Antibody Fv substitutions against a Thermoanaerobacterium protein

The target is the dinitrogenase iron-molybdenum cofactor biosynthesis domain-containing protein from Thermoanaerobacterium thermosaccharolyticum.

Target sequence: MSIRVAVASSDGKFINSHFGRTKSFLIFDVENKKYKFIEKRENNPACYFGEHTYEGMEKSIELISDCNAIIASRIGIGAATLLIKNGIHPYEVVGFINDVLDQFASKIDEKAII

Starting Fv, numbered sequentially along each chain: VH: EVQLVESGGGLVQPGKSLKLSCEASGFTFSDSKMHWVRQAPGRGLESVAYIDFDGSSKKYADAVKGRFTVSRDNAKNLLFLQMNILKSEDTAMYYCARKHRGYLYWGQGTMVTVSS VL: DIQMTQSPSSLPASLGDRVTINCQASQDIRKFLNWYQQKPGKAPKLLIYYANRLGDGVPSRFSGSGSGRDSSFTISSLESEDIGSYYCQQYLESLRTFGPGTKLEIK

Co-folded model of the target and the binder:
Amino acid sequence: MSIRVAVASSDGKFINSHFGRTKSFLIFDVENKKYKFIEKRENNPACYFGEHTYEGMEKSIELISDCNAIIASRIGIGAATLLIKNGIHPYEVVGFINDVLDQFASKIDEKAII
Amino acid sequence: EVQLVESGGGLVQPGKSLKLSCEASGFTFSDSKMHWVRQAPGRGLESVAYIDFDGSSKKYADAVKGRFTVSRDNAKNLLFLQMNILKSEDTAMYYCARKHRGYLYWGQGTMVTVSS
Amino acid sequence: DIQMTQSPSSLPASLGDRVTINCQASQDIRKFLNWYQQKPGKAPKLLIYYANRLGDGVPSRFSGSGSGRDSSFTISSLESEDIGSYYCQQYLESLRTFGPGTKLEIK
């Protein structure tokens, strides 16, 4: 039994990206209080200057629709609402990916998310 | 446990109408995007209709556009497919399907036979 | 609508064979592609999602690959329980479309 987690990061080390602006998601599986990197998924950000919001956001959510959780530095209220309706628990955290995932994996009840 | 139970199928004559129902349980129905998918005997799977969480967005396969209407009652956990002006090529097993994590979970289906 | 094709339409194979099924989309679907198995009289079952990710509880002999317009599905060593029909499905669009299916049969 594992929990799939998406992480919004610009450099692959630090969680500093807004959900709506990230160009990629790093995908991890969390199991037995440990985590494992799965893959990077390229994203077309929902927030361009001026022209799109909801269609881009829905594509980003579909891109991570197999995930139970998303970790980003910021997640707007509208995006958080849609994520929750899609079964994806939003978490706003800033920090190094390995530190954040260590804490996440050690504290999370896998059954409560799934 | 998650359950999707289709009903309302049967034998009908061409040009007539039929309404299918799907009763959902074991999950939050109002948070789920839903689909109807059909399969003619001995043939492949064909998407029929899509409906979002609250019914504000609906999509239909070209073969059924203008004849079929998908709807939902979130208070009763019901998904519907109204099928009008039925044709012999609409003969198929009709599946109710729930979107979960990017893929579909399927009911058992209800058979619709359109024949004179 | 995004049209999907599959080849072959019918695939006779022997137990232990490596089996490959191909799927092609009419346009770029990135990796928004699922593979389903359907046994006679049963509803379809998910095997592969996001082109190459194994569904929960699915045996590791099943795998998928591909992106863009071309995708493939492989069974590394065919077992008797693998007999049935296999369908690819795109989910780039809300109205999902399926390939016409591949019937996998024992020779």
């Amino acid at each position: 039994m594992s929990i799939r987690v998406a992480v919004a990061s610009s450099d692959g080390k630090f969680i500093n990206s807004h959900f709506g602006r990230t160009k990629s998601f790093l995908i991890f599986d969390v199991e037995n209080k440990k985590y494992k990197f799965i893959e990077k998924r390229e994203n077309n950000p929902a927030c361009y200057f001026g022209e799109h919001t909801y269609e881009g956001m829905e594509k980003s959510i579909e891109l991570i629709s197999d995930c139970n959780a998303i970790i980003a530095s910021r997640i707007g209220i509208g995006a958080a609402t849609l994520l929750i309706k899609n079964g994806i628990h939003p978490y706003e955290v800033v920090g190094f990916i390995n530190d954040v995932l260590d804490q996440f994996a050690s504290k999370i009840d896998e059954k409560a998310i799934i | 446990e998650v359950q999707l139970v289709e009903s309302g199928g049967g034998l009908v004559q061409p040009g007539k109408s039929l309404k299918l129902s799907c009763e959902a349980s074991g999950f939050t129905f109002s948070d789920s995007k839903m689909h109807w998918v059909r399969q003619a005997p001995g043939r492949g799977l064909e998407s029929v209709a899509y409906i979002d969480f609250d019914g504000s967005s609906k999509k239909y396969a070209d073969a059924v556009k203008g004849r079929f209407t998908v709807s939902r009652d979130n208070a009763k956990n019901l998904l519907f497919l109204q099928m009008n002006i039925l044709k012999s090529e609409d003969t198929a097993m009709y599946y109710c399907a729930r979107k979960h994590r990017g893929y579909l979970y399927w009911g058992q289906g209800t058979m619709v036979t359109v024949s004179s | 609508d995004i049209q999907m094709t599959q080849s072959p339409s019918s695939l006779p194979a022997s137990l232990g064979d490596r089996v490959t099924i191909n799927c092609q989309a009419s346009q770029d679907i990135r990796k928004f592609l699922n593979w389903y198995q359907q046994k006679p009289g049963k509803a379809p079952k998910l095997l592969i999602y996001y082109a190459n990710r194994l569904g929960d509880g699915v045996p590791s002999r099943f795998s998928g690959s591909g992106s863009g317009r071309d995708s493939s599905f492989t069974i590394s060593s065919l077992e008797s329980e693998d007999i049935g029909s296999y369908y690819c499905q795109q989910y780039l669009e809300s109205l999902r479309t399926f390939g016409p299916g591949t019937k996998l049969e024992i020779k």

Every structure and binding outcome here comes from computation, not measurement.

Design 1. The starting Fv is the first template, and the substitution is light-chain Arg30 to Asp, in CDR-L1. The arginine hydrogen-bonds to the backbone of target Glu42. The change is predicted to be very harmful, and the template stays. The complex cannot be placed reliably, so there are no new contacts to read. One possible cause is the negative charge introduced near a target glutamate.

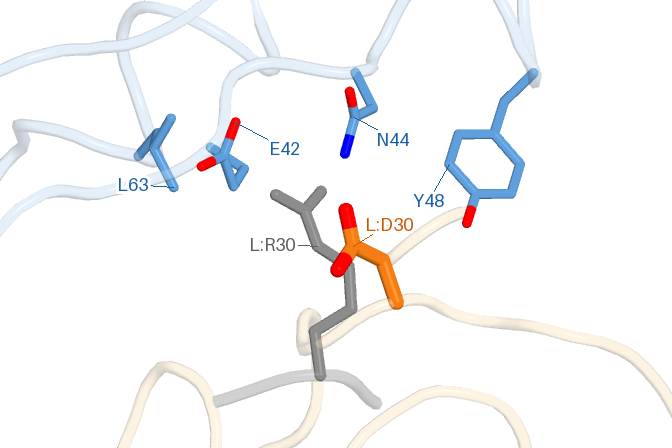
Light-chain Arg30 to Asp, with the old side chain in gray, the new one in orange, and target Glu42, Asn44, Tyr48 and Leu63 in blue. Only one of the repeated predictions is pictured each time, with dashes for its possible hydrogen bonds; the discussion ignores those that don't recur across predictions.

Design 2. Heavy-chain Asp31 to Asn alters a CDR-H1 residue that forms a salt bridge with Lys85, on a target helix. This is predicted to be helpful, and the design becomes the template. The asparagine rests against Lys85 without the charge pairing. The contacts alone do not explain the gain, though an exposed salt bridge is often worth little and a neutral amide may be easier to bring out of water.

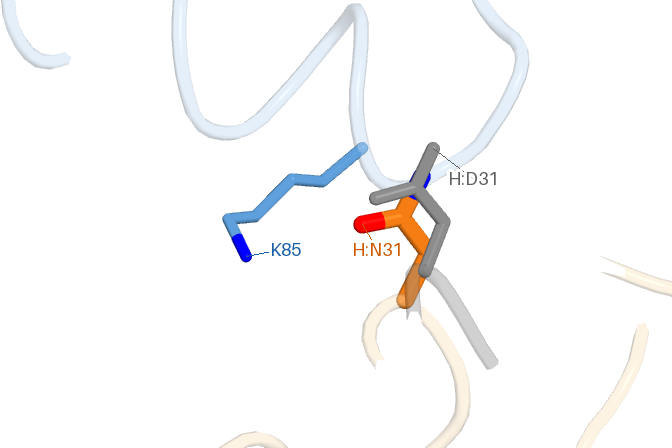
Heavy-chain Asp31 to Asn beside target Lys85.

Design 3. Heavy-chain Gly102 to Val adds a side chain in CDR-H3, where the glycine backbone hydrogen-bonds to target Ser65. The prediction is that this is helpful, so Val102 joins Asn31 in the template. The valine lies against the target loop at Ser65 and Asp66, and the backbone bond is gone. Heavy-chain Arg101 trades its packing against target Asp66 for Gly87, while heavy-chain Phe53 reaches target Leu82. The branched side chain probably fills space that glycine leaves empty, and may also stiffen CDR-H3.

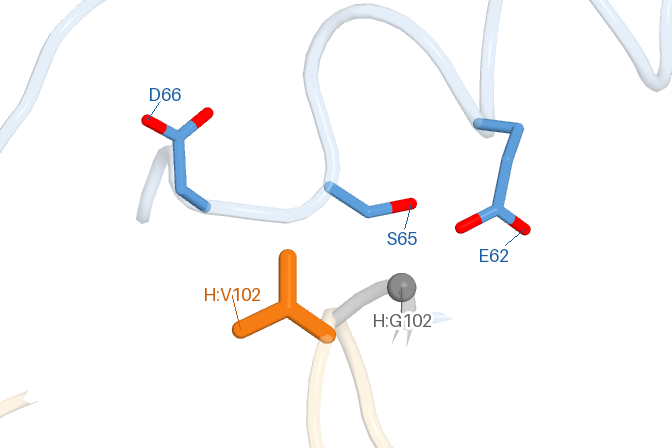
Heavy-chain Gly102 to Val with target Glu62, Ser65 and Asp66.

Design 4. Light-chain Arg30 to Asp is now made in the template carrying heavy-chain Asn31 and Val102. The arginine still bonds to the backbone of target Glu42. The substitution is predicted to be harmful, and the template is kept. This time the model shows the aspartate against target Tyr48. Light-chain Leu92 also meets Tyr48, and the backbones of light-chain Tyr91 and Leu92 bond to target Lys59, but light-chain Phe32 loses target Glu62. The added contacts do not compensate, perhaps because a carboxylate is unwelcome near this glutamate-rich surface.

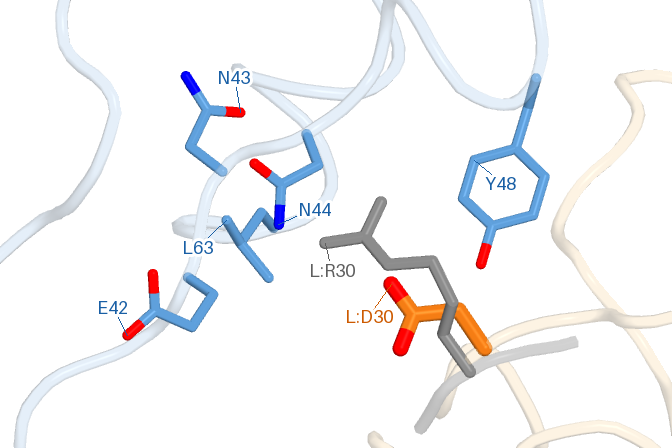
Light-chain Arg30 to Asp with target Glu42, Asn43, Asn44, Tyr48 and Leu63.

Design 5. Light-chain Leu92 to Gln replaces a CDR-L3 side chain that leans on target Lys59. The swap is predicted to be harmless but no improvement, and Leu92 stays. The glutamine hydrogen-bonds to Lys59 through both its backbone and its side chain. Lysine offers a hydrocarbon stem as well as a charged tip, so nonpolar and polar partners may serve about equally.

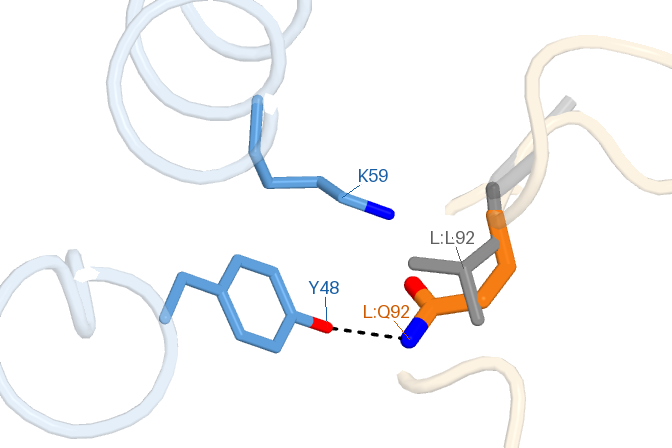
Light-chain Leu92 to Gln with target Tyr48 and Lys59.

Design 6. Light-chain Tyr91 to Asn, also in CDR-L3, removes a ring that sits against Glu62 on a target helix. Here the predicted effect is harmful, and the template retains Tyr91. The asparagine forms a hydrogen bond to Glu62. That bond apparently cannot replace the broad surface the ring presents.

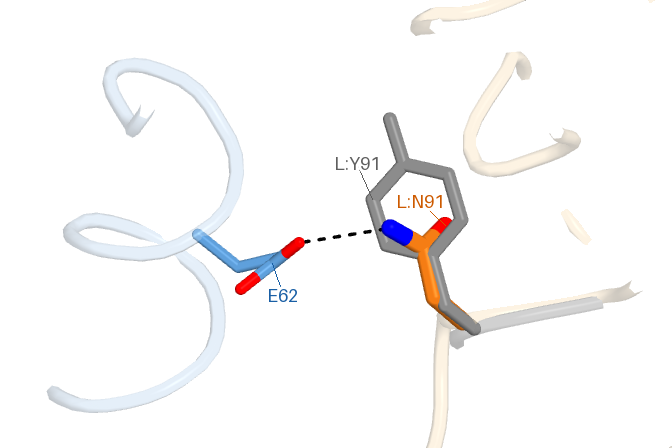
Light-chain Tyr91 to Asn beside target Glu62.

Design 7. Heavy-chain Phe53 to Tyr, in CDR-H2, comes together with heavy-chain Arg101 to Lys, in CDR-H3. The phenylalanine contacts target Leu82 and Lys85, and the arginine lies against target Gly87. The pair is predicted to be helpful, and both enter the template. Tyr53 keeps the ring contacts and adds a hydrogen bond to target Asn86. Lys101 rests on target Ser65 and bonds to the backbones of Ser65, Cys67 and Gly87. Hydrogen bonds also appear from heavy-chain Asn31 to target Lys85 and from heavy-chain Lys99 to target Ser65. A compact ammonium group plausibly suits a cluster of backbone carbonyls, and the tyrosine gains a polar partner without giving up packing. Neither substitution is tested alone, so the credit cannot be divided.

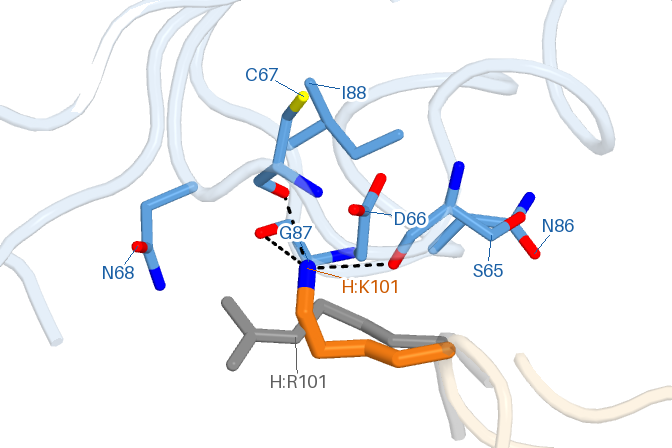
Heavy-chain Arg101 to Lys with target Ser65, Asp66, Cys67, Asn68, Asn86, Gly87 and Ile88.

Design 8. Light-chain Arg53 to Lys keeps a positive charge in CDR-L2. The arginine lies against target Glu39 and forms a salt bridge with it, but is also near the like charges of target Arg4 and Arg41. The substitution is predicted to be neutral, leaving design 7 as the template. The lysine keeps the salt bridge and remains close to Arg41, while the packing against Glu39 and the approach to Arg4 disappear. Elsewhere, heavy-chain Asp52 bonds to target Tyr54. Reduced repulsion may roughly offset reduced packing.

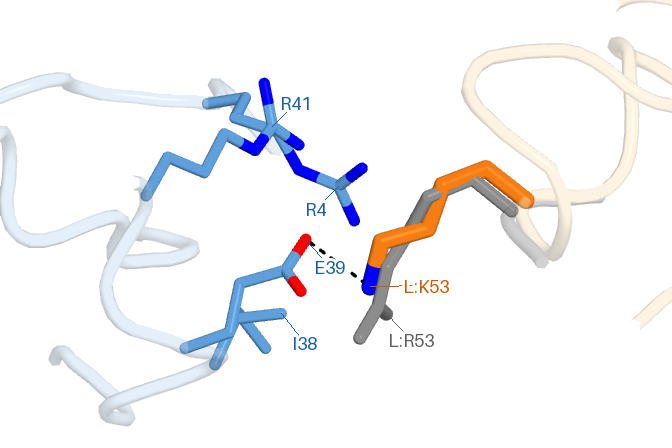
Light-chain Arg53 to Lys with target Arg4, Ile38, Glu39 and Arg41.

Design 9. Light-chain Arg30 to Asn puts an uncharged amide in place of the residue that bonds to the backbone of target Glu42. It is predicted to be harmless, with no gain, and Arg30 remains. The asparagine only grazes target Tyr48. Light-chain Tyr91 gains a backbone bond to target Lys59, and light-chain Leu92 meets target Phe49. Light-chain Phe32 loses target Glu62, and heavy-chain Asn31 loses its bond to target Lys85. Asparagine and aspartate are similar in size and both give up the Glu42 bond, which points to negative charge as the problem in designs 1 and 4, although the templates differ.

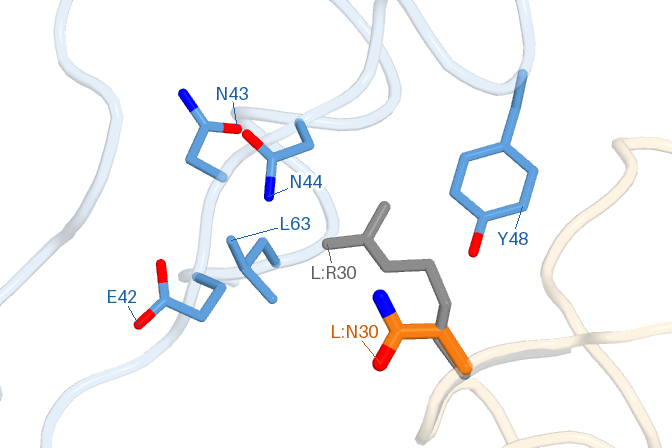
Light-chain Arg30 to Asn with target Glu42, Asn43, Asn44, Tyr48 and Leu63.

Design 10. Light-chain Tyr50 to Ala trims a CDR-L2 ring that spans target Arg41 and Leu63. Removing the ring is predicted to be harmful, and the template is unchanged. The alanine makes no lasting contact with the target, and heavy-chain Lys99 moves its hydrogen bond from target Ser65 to Asn86. A methyl group is probably too small to cover the surface between the target's strand and helix.

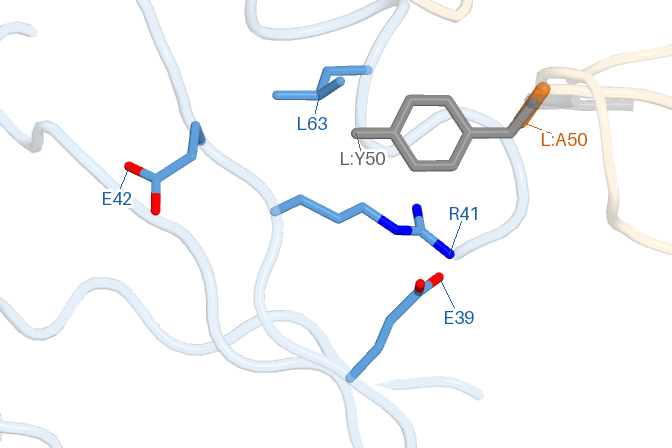
Light-chain Tyr50 to Ala with target Glu39, Arg41, Glu42 and Leu63.

Design 11. Heavy-chain Val102 to Lys is combined with light-chain Arg30 to Asp. The valine sits against target Ser65 and Asp66, and the arginine bonds to the backbone of target Glu42. Together they are predicted to be harmful, and neither is kept. Lys102 only brushes Ser65 and Asp66, while Asp30 again lies against target Tyr48. Heavy-chain Lys99 loses its bond to Ser65, and heavy-chain Lys101 its packing there. As in design 4, light-chain Phe32 leaves target Glu62 and light-chain Tyr91 gains a backbone bond to target Lys59. Asp30 is unfavorable alone and could account for the result, so the effect of Lys102 remains uncertain.

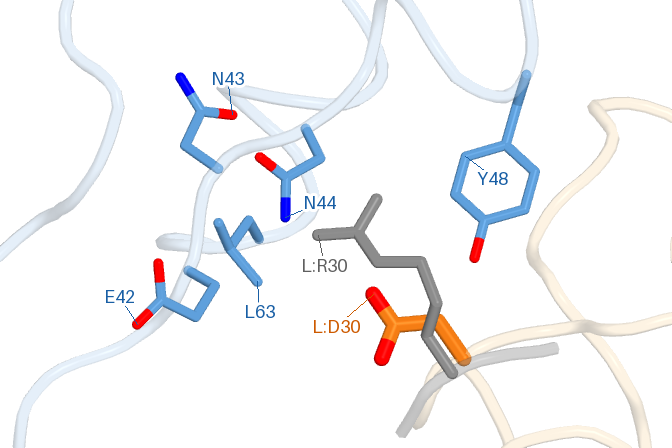
Light-chain Arg30 to Asp with target Glu42, Asn43, Asn44, Tyr48 and Leu63.

Design 12. Light-chain Tyr91 to Arg places a positive side chain where the ring meets target Glu62. The predicted outcome is harmful, so Tyr91 stays. The arginine lies along Glu62, forms a salt bridge with it and bonds to its backbone, while heavy-chain Lys99 gains a bond to target Asn86. These contacts look favorable and do not explain the loss. Taken with design 6, the result suggests that the ring's shape matters more than polar bonding. Glu62 also already pairs with heavy-chain Lys99 and light-chain Arg96, so another positive charge may crowd the site.

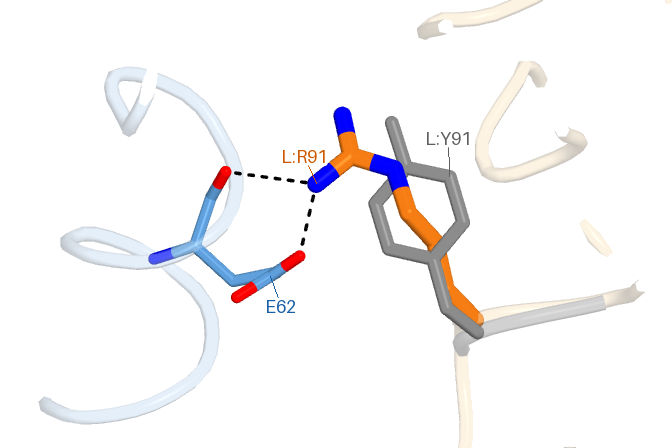
Light-chain Tyr91 to Arg beside target Glu62.

Design 13. Heavy-chain Val102 to Ile slightly enlarges the side chain that contacts target Ser65 and Asp66. The extra bulk is predicted to be harmless without helping, and the template keeps valine. Isoleucine touches the same target residues, while heavy-chain Asn31 loses its bond to target Lys85. Valine seems to supply all the useful packing here already.

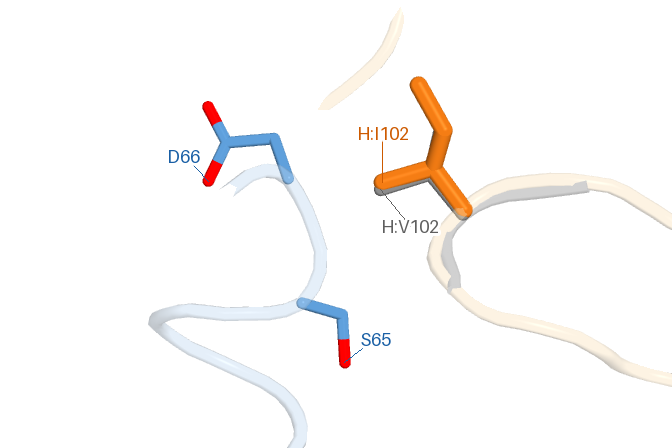
Heavy-chain Val102 to Ile with target Ser65 and Asp66.

Design 14. Heavy-chain Ser30 to Val changes a CDR-H1 residue in only glancing contact with target Lys85. The prediction shows no real difference, and Ser30 stays. The valine is just as marginal, and heavy-chain Lys99 loses its bond to target Ser65. This position probably lies too far toward the rim for a nonpolar group to bury useful surface.

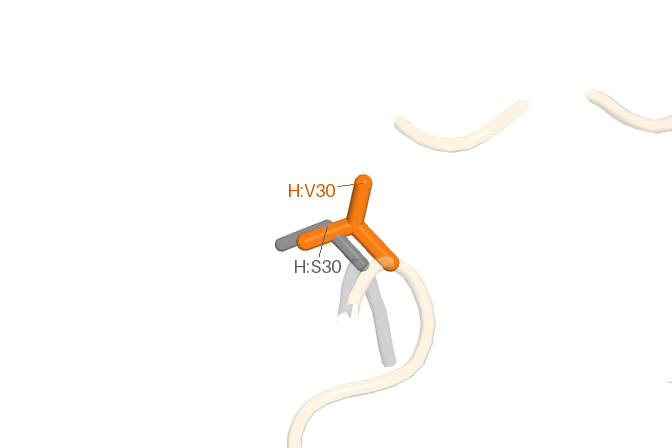
Heavy-chain Ser30 to Val, with no target residue close enough to be drawn.

Design 15. Heavy-chain Asp52 to Ala removes a CDR-H2 carboxylate that has no consistent partner on the target. This is predicted to be harmless, though it offers no advantage, and the template stands. The alanine likewise stays out of contact, which likely explains why both size and charge can change without consequence.

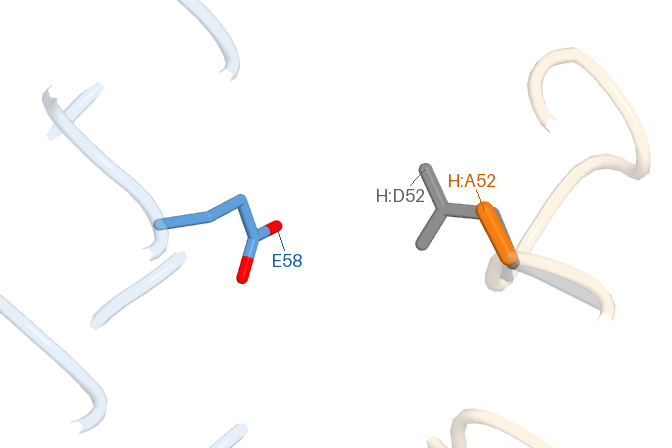
Heavy-chain Asp52 to Ala near target Glu58.

Design 16. Light-chain Tyr49 to Arg and light-chain Tyr50 to Asn replace neighboring rings. Tyr49, a framework residue, hydrogen-bonds to target Arg4 and Asp66 and rests against Asp66, while Tyr50 covers target Arg41 and Leu63. The combination is predicted to be severely harmful and is not carried forward. No dependable binding arrangement emerges, so new contacts cannot be assigned. Losing both rings probably removes much of the light-chain contact surface, and Arg49 might repel target Arg4. Design 10 supports a role for Tyr50, but the share due to Tyr49 is unknown.

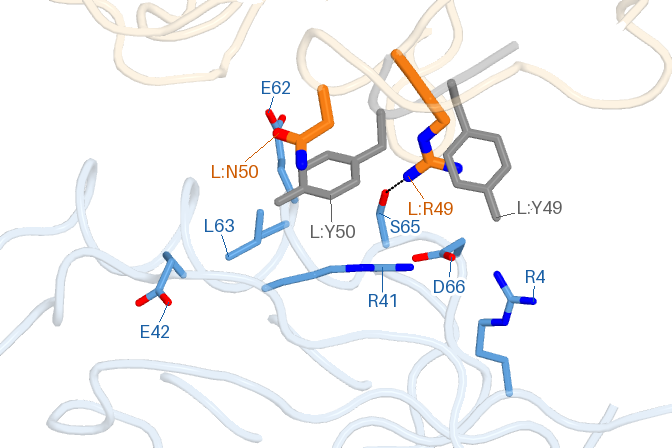
Light-chain Tyr49 to Arg and Tyr50 to Asn with target Arg4, Arg41, Glu42, Glu62, Leu63, Ser65 and Asp66.

Design 17. Light-chain Arg96 to Lys shortens a CDR-L3 side chain that forms a salt bridge with target Glu62. The exchange is predicted to be neutral, and Arg96 is retained. The lysine hardly reaches Glu62, but heavy-chain Lys33 now pairs with that glutamate. Heavy-chain Tyr53 gains contact with target Glu58 and light-chain Tyr50 with target Glu39, while heavy-chain Lys99 loses its bond to target Ser65. Nearby positive residues seem able to stand in for one another around Glu62.

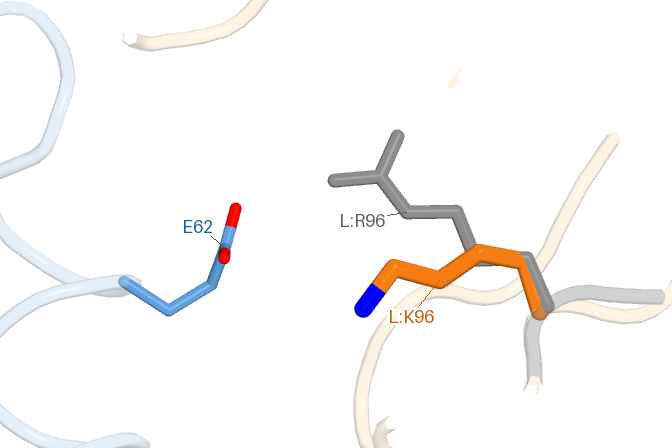
Light-chain Arg96 to Lys beside target Glu62.

The best overall is design 7, which carries Asp31 to Asn, Phe53 to Tyr, Arg101 to Lys and Gly102 to Val in the heavy chain, with the light chain unchanged. It is predicted to bind far better than the starting Fv, and its interface is modelled with confidence.

Final Fv: VH: EVQLVESGGGLVQPGKSLKLSCEASGFTFSNSKMHWVRQAPGRGLESVAYIDYDGSSKKYADAVKGRFTVSRDNAKNLLFLQMNILKSEDTAMYYCARKHKVYLYWGQGTMVTVSS VL: DIQMTQSPSSLPASLGDRVTINCQASQDIRKFLNWYQQKPGKAPKLLIYYANRLGDGVPSRFSGSGSGRDSSFTISSLESEDIGSYYCQQYLESLRTFGPGTKLEIK

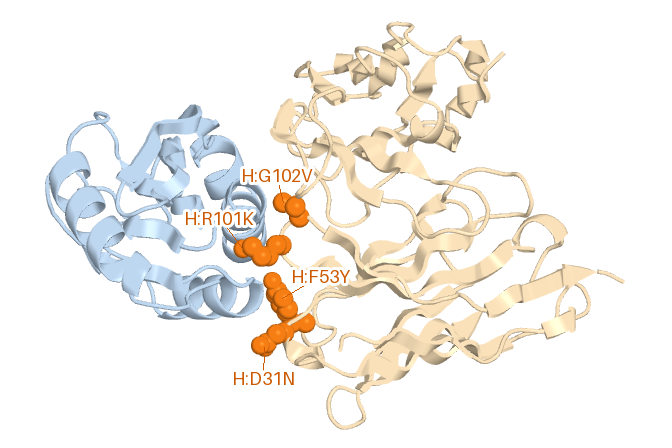
The whole final complex, with the target in pale blue, the Fv in pale orange and the side chains that differ from the start as orange spheres.

Against this target, the predictions favor aromatic coverage from the light chain. Light-chain Tyr50 lies over target Arg41 and Leu63, and light-chain Tyr91 against target Glu62, and every replacement tried at either position fares worse. Light-chain Phe32, at target Glu62 and Leu63, and light-chain Tyr49, at target Arg4 and Asp66, extend this surface, though neither is tested alone. Positive side chains meet the target's acids: heavy-chain Lys99 and light-chain Arg96 at Glu62, heavy-chain Lys33 at Glu58, and light-chain Arg53 at Glu39.

On the heavy chain, the predictions favor a branched nonpolar residue, valine or isoleucine, at position 102 against target Ser65 and Asp66, and asparagine over aspartate at position 31 beside target Lys85. Heavy-chain Tyr53 and Lys101 are favored as a pair, the ring lying along the target helix at Leu82, Lys85 and Asn86, and the lysine reaching the backbone of the adjacent target loops.

Heavy-chain positions 30 and 52 and light-chain positions 53, 92 and 96 tolerate the substitutions tried. The predictions argue against aspartate at light-chain position 30, where arginine or asparagine serves, and against giving up light-chain Tyr50 or Tyr91, even when the replacement at 91 offers a new hydrogen bond or salt bridge.